A tryptophan on a helix is the landmark of this site on the target, a substrate-binding periplasmic protein from Stutzerimonas. Nearby lie two arginines and several largely hydrophobic strands. The binder is a 65-residue minibinder.

Target sequence: MVAALFKRADVPYAMTLRFPWSRLQKLAEKTPGFAVFSLSRTPEREPKYKWVGPLSEIQIVLLKTPESQVQVSSLEDARQYRIGSKDGSVGSQYLINRGIEVQSSLIDTPAKLKAGQFDLWATTNPSGEYEAKQAGVGPLVVALTLSRVDLYLALNKETPDAVVEKLQRTLDQMKQEGLLQQAGQRYLN

Starting binder: SPPVFIDGDLSDEEFIKKARSLFPNHIIIVVSKMGYLLDKEPFKNLDEEDKKILRKTLDKMSFDV

Modelled complex:
Amino acid sequence: MVAALFKRADVPYAMTLRFPWSRLQKLAEKTPGFAVFSLSRTPEREPKYKWVGPLSEIQIVLLKTPESQVQVSSLEDARQYRIGSKDGSVGSQYLINRGIEVQSSLIDTPAKLKAGQFDLWATTNPSGEYEAKQAGVGPLVVALTLSRVDLYLALNKETPDAVVEKLQRTLDQMKQEGLLQQAGQRYLN
Amino acid sequence: SPPVFIDGDLSDEEFIKKARSLFPNHIIIVVSKMGYLLDKEPFKNLDEEDKKILRKTLDKMSFDV
């Protein structure tokens, strides 16, 4: 999506690898001409970048197996259950910041949920359901949606406003065309 | 276009200088998602010990969404 956006907007760009994620954020924040994407737009981050988006939405969720008898309607309800999450993930941080105990997992988190090592898996969708499918765990059920997070292209704040506005207009056009294409596809089927 | 790799041993100052030399007048988008592509594509058939070493290295390169 990001590469197609820049090409369509006729904005010269390159993508370069750098690690870790915190370094990418600092590079874009501090360095004219740099950008990062898939960044949540928080009040703390608002003044650090110029923003084009939303590019996509993720949900922070608690997942369970279809067989699970767990019932939660709030985050407070979830405290009574064993919650697993990948260490350092958005799901893990969301819970830790709210004083919720999390069982840390490094690998095979979907399989651990299926095996009953924890009752709920704190992760992001749609990626969490995709990971479960790839692991052969089968479909999972959303026990609770904790938050919805919009993800943006974040550009260094010295990026000319004309460039930012051109990227945003182009993104809006691409989204509108996708909605029209999706409606046309449904009608024809 | 696939992401261009620039020497990982460079300081941030050296990296910025090199990236600007290669891509003058470009917006330079820094990316770290390549680690998950390596796990799914050419490295699926590695044994578990090799995968563990690579995953540990790539987790230092992973990003949060």
């Amino acid at each position: 999506m990001v590469a197609a956006l820049f090409k369509r907007a006729d904005v010269p760009y390159a993508m370069t690898l750098r690690f870790p994620w915190s370094r990418l954020q600092k590079l874009a924040e501090k360095t004219p001409g740099f950008a990062v994407f898939s960044l949540s737009r928080t009040p703390e981050r608002e003044p650090k970048y110029k923003w084009v988006g939303p590019l996509s939405e993720i949900q922070i969720v608690l997942l369970k197996t279809p067989e699970s008898q767990v019932q939660v309607s709030s985050l407070e309800d979830a405290r009574q259950y064993r919650i697993g999450s990948k260490d350092g993930s958005v799901g893990s941080q969301y819970l830790i910041n709210r004083g919720i105990e999390v069982q840390s997992s490094l690998i095979d988190t979907p399989a651990k949920l299926k095996a009953g090592q924890f009752d709920l898996w704190a992760t992001t969708n749609p990626s969490g359901e995709y990971e479960a499918k790839q692991a052969g765990v089968g479909p999972l059920v959303v026990a609770l949606t904790l938050s919805r997070v919009d993800l943006y292209l974040a550009l260094n704040k010295e990026t000319p406003d004309a460039v930012v506005e051109k990227l945003q207009r182009t993104l809006d056009q691409m989204k509108q065309e996708g909605l029209l294409q999706q409606a046309g596809q449904r009608y024809l089927n | 276009s696939p992401p261009v790799f620039i020497d990982g041993d460079l300081s941030d100052e050296e990296f910025i200088k090199k990236a600007r030399s290669l891509f003058p007048n470009h917006i330079i988008i820094v990316v770290s998602k390549m680690g998950y592509l390596l796990d799914k594509e050419p490295f699926k058939n590695l044994d578990e010990e090799d995968k563990k070493i690579l995953r540990k290295t790539l987790d230092k390169m992973s990003f949060d969404v």

All structures and binding changes here are computed predictions, not observations. Each candidate carries replacements in the binder and is compared with the working design, the best one so far.

## Candidate 1

With Asp12→Glu, Phe15→Asp, Lys40→Ala and Phe63→Leu, predicted binding strength is far lower than for the working design. No reliable complex emerges. Originally, Asp12 forms salt bridges with target Arg18 and Arg23, while Phe15 lies against target Arg18, Leu27 and Phe34. A carboxylate probably suits that greasy patch poorly, though its effect is not isolated.

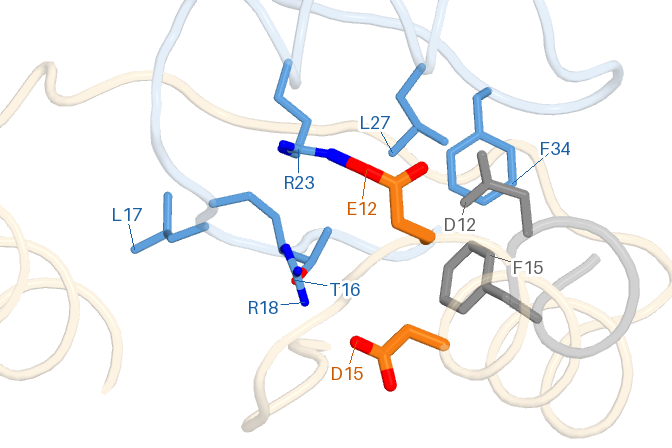
Phe15→Asp and Asp12→Glu near target Arg18, Arg23, Leu27 and Phe34, with old side chains gray, new ones orange and target residues blue. Each close-up shows one of several predicted models, with close polar atoms joined by dashes; the discussion ignores those that don't recur across predictions.

## Candidate 2

With Ile29→Ser and Asp64→Lys, the modelled affinity falls. In the binder's strand, Ser29 keeps the backbone pairing and hydrogen-bonds to target Tyr13, but gives up isoleucine's contact with target Phe6 and Met15. In the tail, Lys64 loses the backbone hydrogen bond to target Trp21. Either loss could matter.

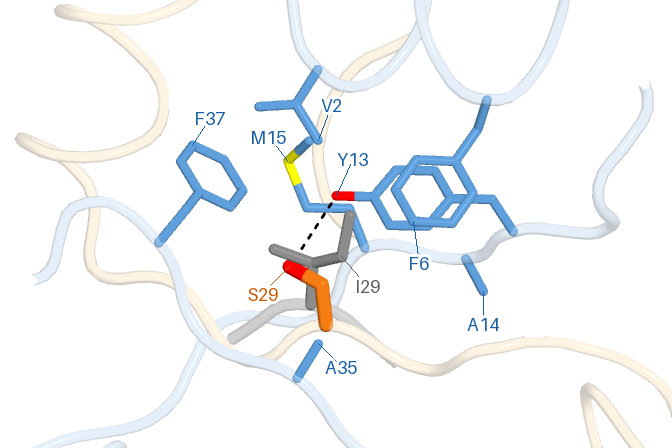
Ile29→Ser among target Phe6, Tyr13, Met15 and Phe37.

## Candidate 3

The Asp39→Glu and Asp64→Glu variant and the working design are expected to bind about equally. The binder shifts, and Glu64 rests against target Trp21 instead of hydrogen-bonding to it through the backbone. Position 39 has no lasting target contact in either form. Neither replacement is kept.

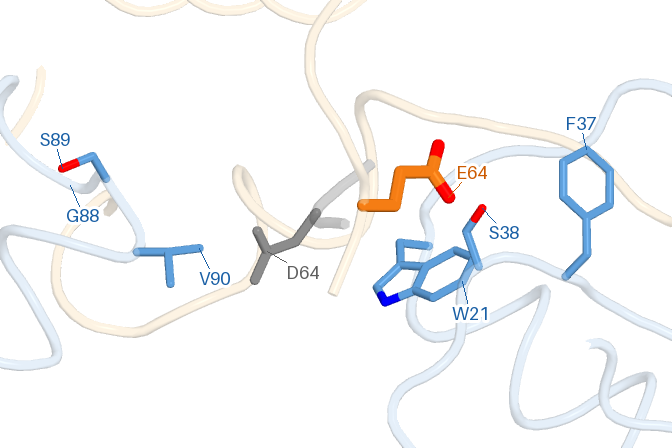
Asp64→Glu near target Trp21 and Val90.

## Candidate 4

The predicted effect of Asp12→Glu, Ile27→Asp, Lys40→His and Phe63→Ile on affinity is strongly detrimental. The model cannot place this binder with confidence. Ile27 normally sits against target Phe6, Val11 and Leu155, where burying a charge would be costly. Asp12→Glu also appears in candidate 1, so it is another suspect.

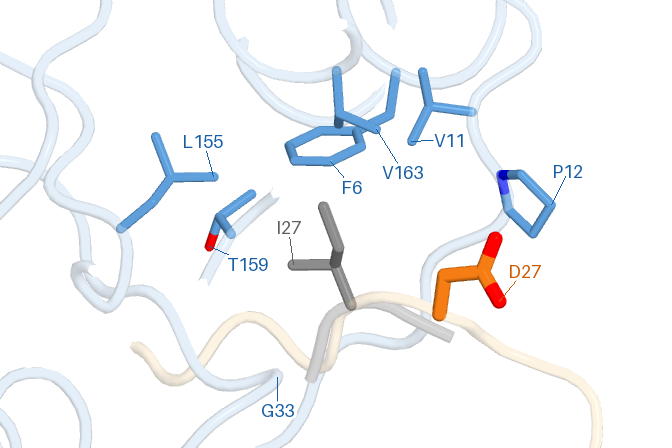
Ile27→Asp beside target Phe6, Val11 and Leu155.

## Candidate 5

Lys60→Ala and Val65→Glu yield a binder predicted to be roughly equivalent to the working design. The pose moves and the terminal residue leaves target Leu151, while position 60 has no stable contact before or after. Neither side chain seems essential at this stage, and the working design stays.

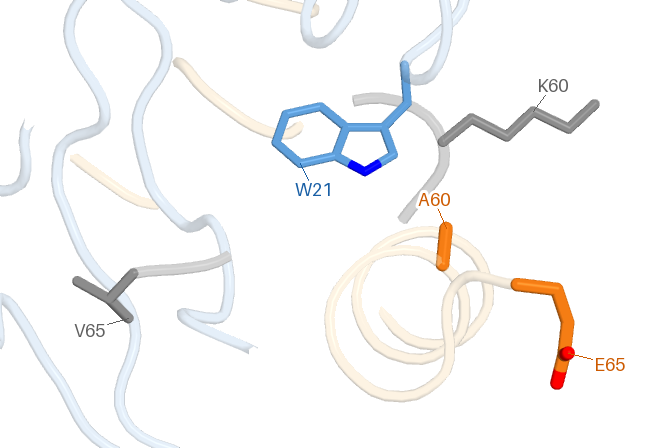
Val65→Glu and Lys60→Ala with target Trp21, the old binder laid onto the new pose.

## Candidate 6

Introduce Pro3→Lys and Asp64→Glu, and the result is a large improvement in predicted binding. The binder resettles and its N-terminal loop changes register: Lys3 and Phe5 take over backbone pairing with target Met15 from Val4. Glu64 lies against target Trp21. Since Glu64 brings no evident gain in candidate 3, Lys3 or the combination may be responsible. This becomes the working design.

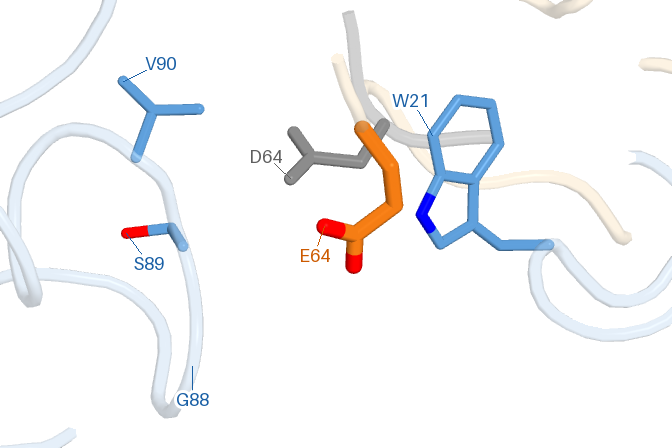
Asp64→Glu near target Trp21, Ser89 and Val90.

## Candidate 7

With Lys60→Arg and Glu64→Gln, computed binding strength is far below that of the working design. Lys60, which by now contacts target Phe19, gives way to an arginine that only grazes target Lys86. Gln64 stays against target Trp21 but lacks the charge. Either difference may contribute, though the contacts hardly explain so large a drop.

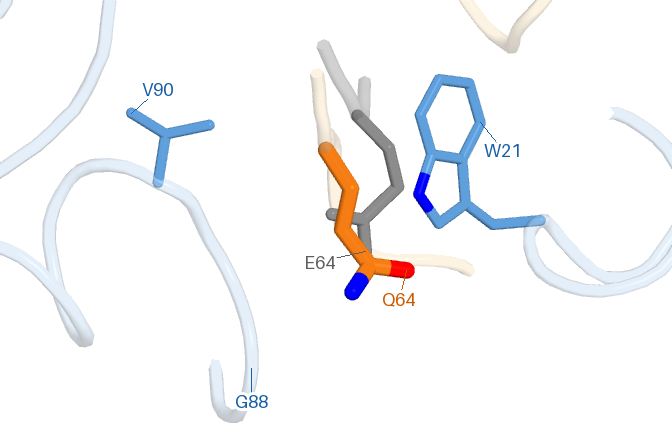
Glu64→Gln beside target Trp21, Gly88 and Val90.

## Candidate 8

With Ile27→Val and Ile28→Ala, predicted affinity falls sharply. The binder's strand slips: Ala28 pairs with target Pro12 and Ala14, as Ile27 did, and no longer touches target Phe34. Binder Ile29 loses target Phe6 and Tyr13. The larger side chains probably help hold the strand in register.

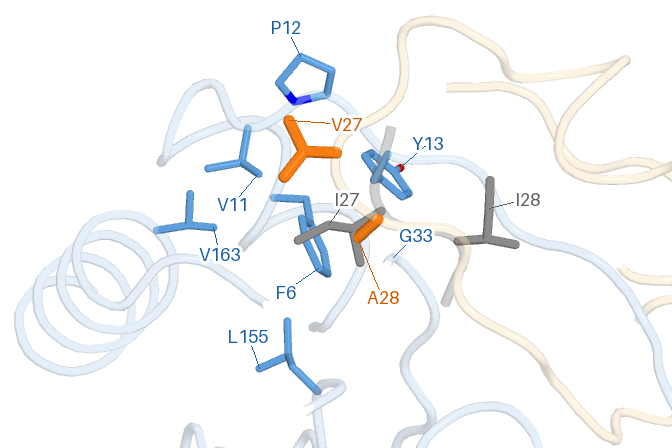
Ile27→Val and Ile28→Ala near target Phe6, Val11, Pro12 and Tyr13.

## Candidate 9

Against the working design, the variant with Lys3→Pro, Asn25→Asp, Leu54→Phe and Glu64→Asp is expected to bind much more weakly. The N-terminal loop returns to pairing through Val4, and Asp64 again makes a backbone hydrogen bond to target Trp21. In the binder's third helix, Phe54 loses leucine's contact with target Leu17, while position 25 still just brushes target Pro12. No single cause stands out.

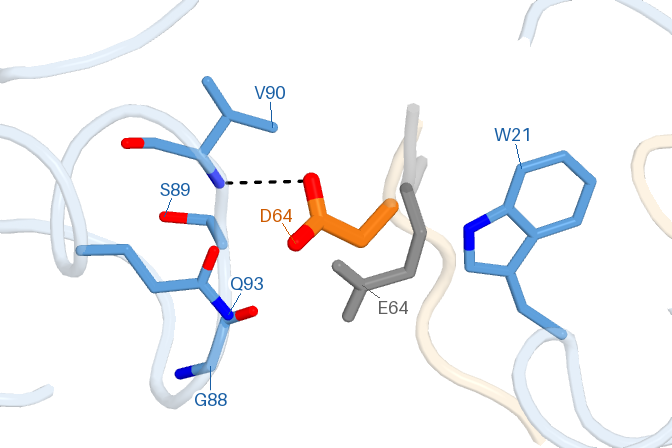
Glu64→Asp near target Trp21, Val90 and Gln93.

## Candidate 10

The modelled effect of Lys3→Pro, Gly8→Pro, Leu38→Phe and Pro42→Val on affinity is beneficial. In the second helix, Phe38 keeps leucine's contacts with target Ile58 and Pro126 and also reaches target Met1, Phe37 and Ser56, plausibly filling that mostly nonpolar surface better. Pro8 adds contact with target Phe19 and a backbone hydrogen bond to target Arg18. Val42, like the proline before it, touches target Met15.

The loop again pairs through Val4, so Lys3 and its register are dispensable in this setting. All four replacements enter the working design, with the credit shared.

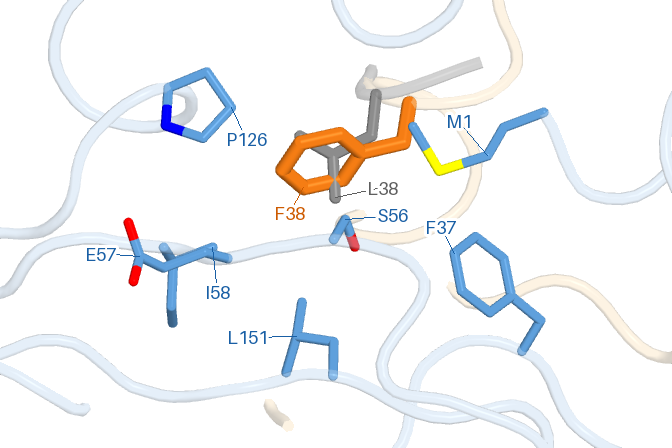
Leu38→Phe among target Met1, Phe37, Ser56, Ile58 and Pro126.

## Candidate 11

Asp12→Arg and Ile27→Ala yield a binder predicted to be much looser, with no dependable placement on the target. Arg12 would bring positive charge to where aspartate pairs with target Arg18 and Arg23. Ala27 would leave little side chain to meet target Phe6 and Leu155. Both are plausible causes.

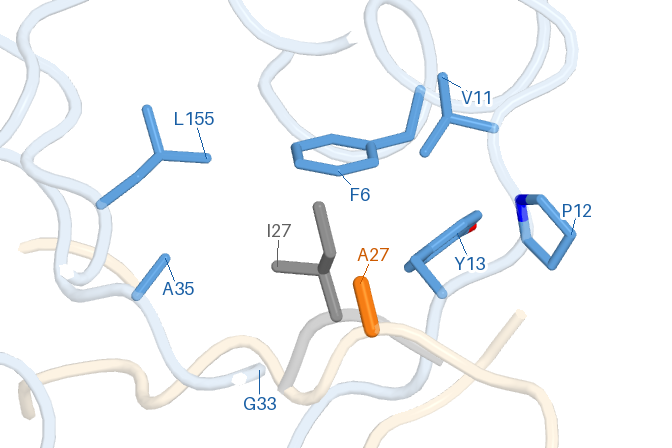
Ile27→Ala near target Phe6, Val11 and Leu155.

## Candidate 12

Introduce Val30→Leu and Phe63→Lys, and a steep decline in computed binding follows. Leu30 keeps the strand's backbone pairing but trades contact with target Arg18 for target Leu27. Phe63, which in the working design lies against target Ser127, Tyr130 and Glu131, becomes a lysine with no lasting contact. Losing the ring may be the greater cost, though the two are not separated.

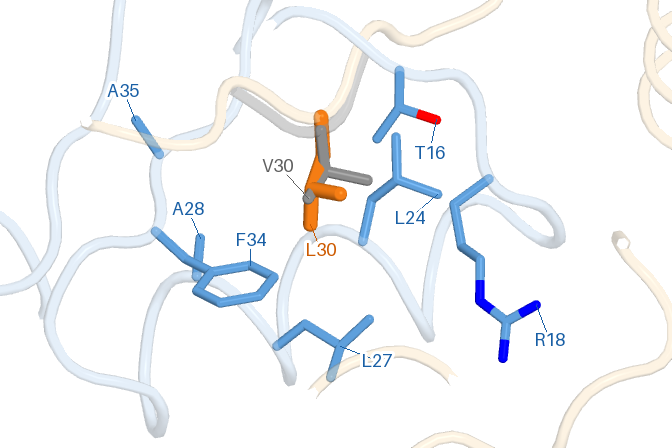
Val30→Leu among target Arg18, Leu24, Leu27 and Phe34.

## Candidate 13

With Gly35→Ser, Lys40→Asp, Leu54→Phe and Glu64→Asp, predicted binding strength is far lower than for the working design. Ser35 presses more closely on target Phe37, while binder Val30 and Ser32 lose their backbone pairing with that residue, which suggests crowding. Phe54 now reaches target Leu17, Asp64 remains at target Trp21, and position 40 stays off the interface.

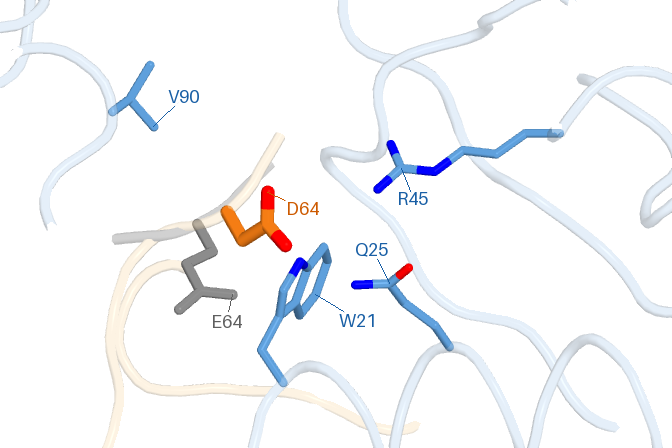
Glu64→Asp near target Trp21, Arg45 and Val90.

## Candidate 14

With Ile16→Asn, Val31→Tyr, Ser32→Gln and Phe43→Leu, the expected affinity drops steeply. Asn16 loses target Leu27 and Phe34, and Leu43 loses target Leu17. Gln32 gives up serine's hydrogen bonds to target Phe37 and Ser38, bonding to the backbone of target Trp21 instead. The bulkier Tyr31 touches more of the target, including Phe37, but apparently cannot compensate.

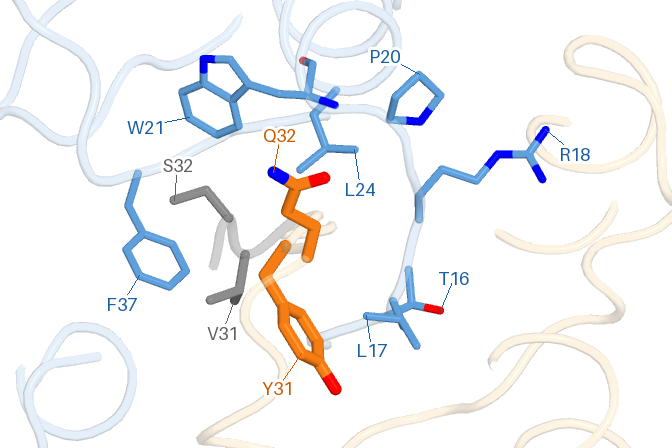
Val31→Tyr and Ser32→Gln near target Leu17, Trp21, Leu24 and Phe37.

## Candidate 15

Compared with the working design, the Lys40→Glu and Met61→Glu variant is predicted to bind far more weakly. Met61 covers target Leu17 and Phe19, whereas Glu61 leaves Leu17 for target Pro20. A carboxylate is probably a poor match for this nonpolar loop. Position 40 has no steady contact, but its charge reversal could act indirectly.

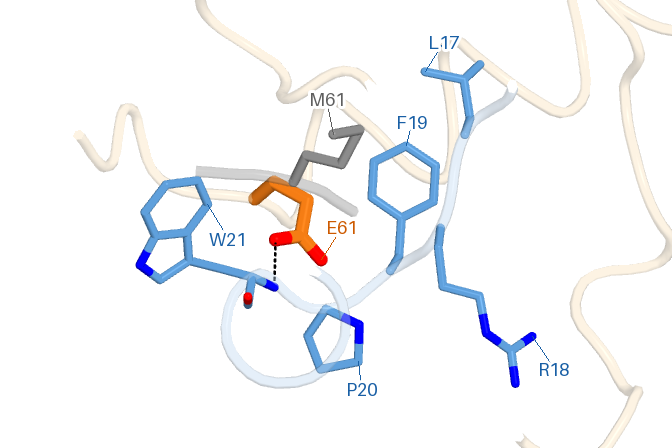
Met61→Glu beside target Leu17, Phe19 and Pro20.

## Candidate 16

Essentially no effect on affinity is expected from Pro8→Asp, His26→Arg, Phe38→Leu and Glu64→Asp. Asp8 keeps proline's contacts, and Asp64 still touches target Trp21, though without the hydrogen bond. Leu38 loses target Met1 and Pro126, while Arg26 adds target Ala14. These positions seem tolerant, unless gains and losses cancel. The working design is unchanged.

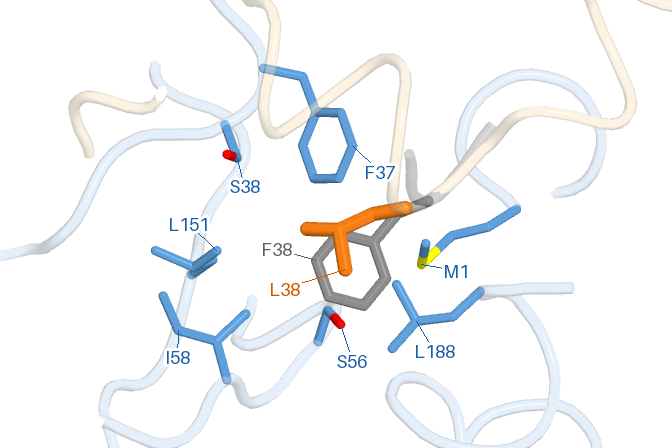
Phe38→Leu among target Met1, Phe37, Ser56 and Ile58.

## Candidate 17

Ser1→Met, Asp12→Leu, Phe63→Tyr and Val65→Glu yield a looser binder in the model. Leu12 cannot form the salt bridges to target Arg18 and Arg23, and Tyr63 loses target Tyr130. Glu65 keeps target Leu151 but loses target Ile58 and the backbone hydrogen bonds to target Ser40 and Arg45. Met1's new contact with target Ala14 does not appear to offset these losses.

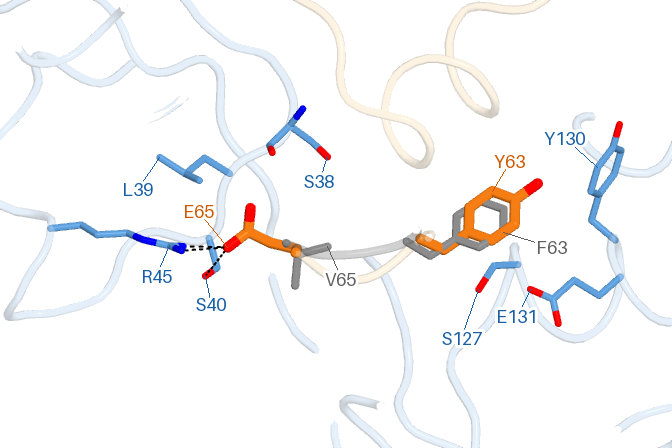
Val65→Glu and Phe63→Tyr near target Ser40, Arg45, Ser127, Tyr130 and Glu131.

## What the target favors

The best design overall is candidate 10, which differs from the start by Gly8→Pro, Leu38→Phe, Pro42→Val and Asp64→Glu. It is predicted to bind far better than the starting binder, and its modelled interface is confident.

Final binder: SPPVFIDPDLSDEEFIKKARSLFPNHIIIVVSKMGYLFDKEVFKNLDEEDKKILRKTLDKMSFEV

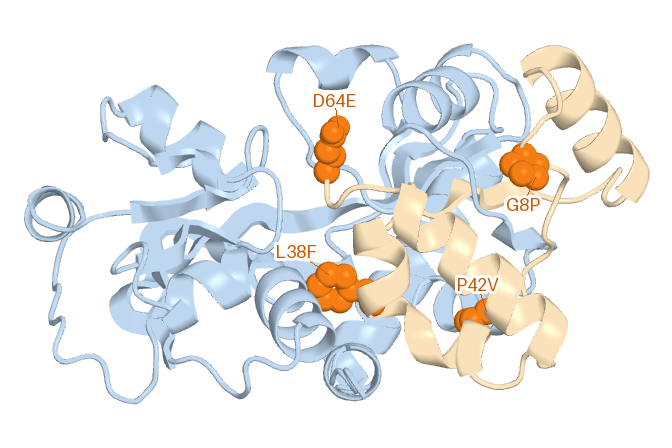
The final complex, with the target pale blue, the binder pale orange and side chains that differ from the start as orange spheres.

Because replacements always come in groups, preferences at single positions are inferences. The predictions favor a binder strand at positions 27 to 31 that pairs with target Pro12 to Thr16 on one side and Gly33 to Phe37 on the other. It does best with branched hydrophobic side chains, isoleucine at 27 to 29 and valine at 30 and 31, followed by a small hydrogen-bonding Ser32.

Around that strand, the predictions favor binder Asp12 facing target Arg18 and Arg23, and nonpolar Phe15 and Ile16 against target Leu27 and Phe34. Binder Phe43 and Met61 cover target Leu17, and Phe63 meets target Tyr130. Either phenylalanine or leucine suits binder position 38, and an acidic residue suits position 64, beside target Trp21.

The predictions disfavor charged or polar side chains at the hydrophobic positions, smaller or bulkier residues in the strand, added bulk at Gly35, and any tested substitute for Asp12, even glutamate.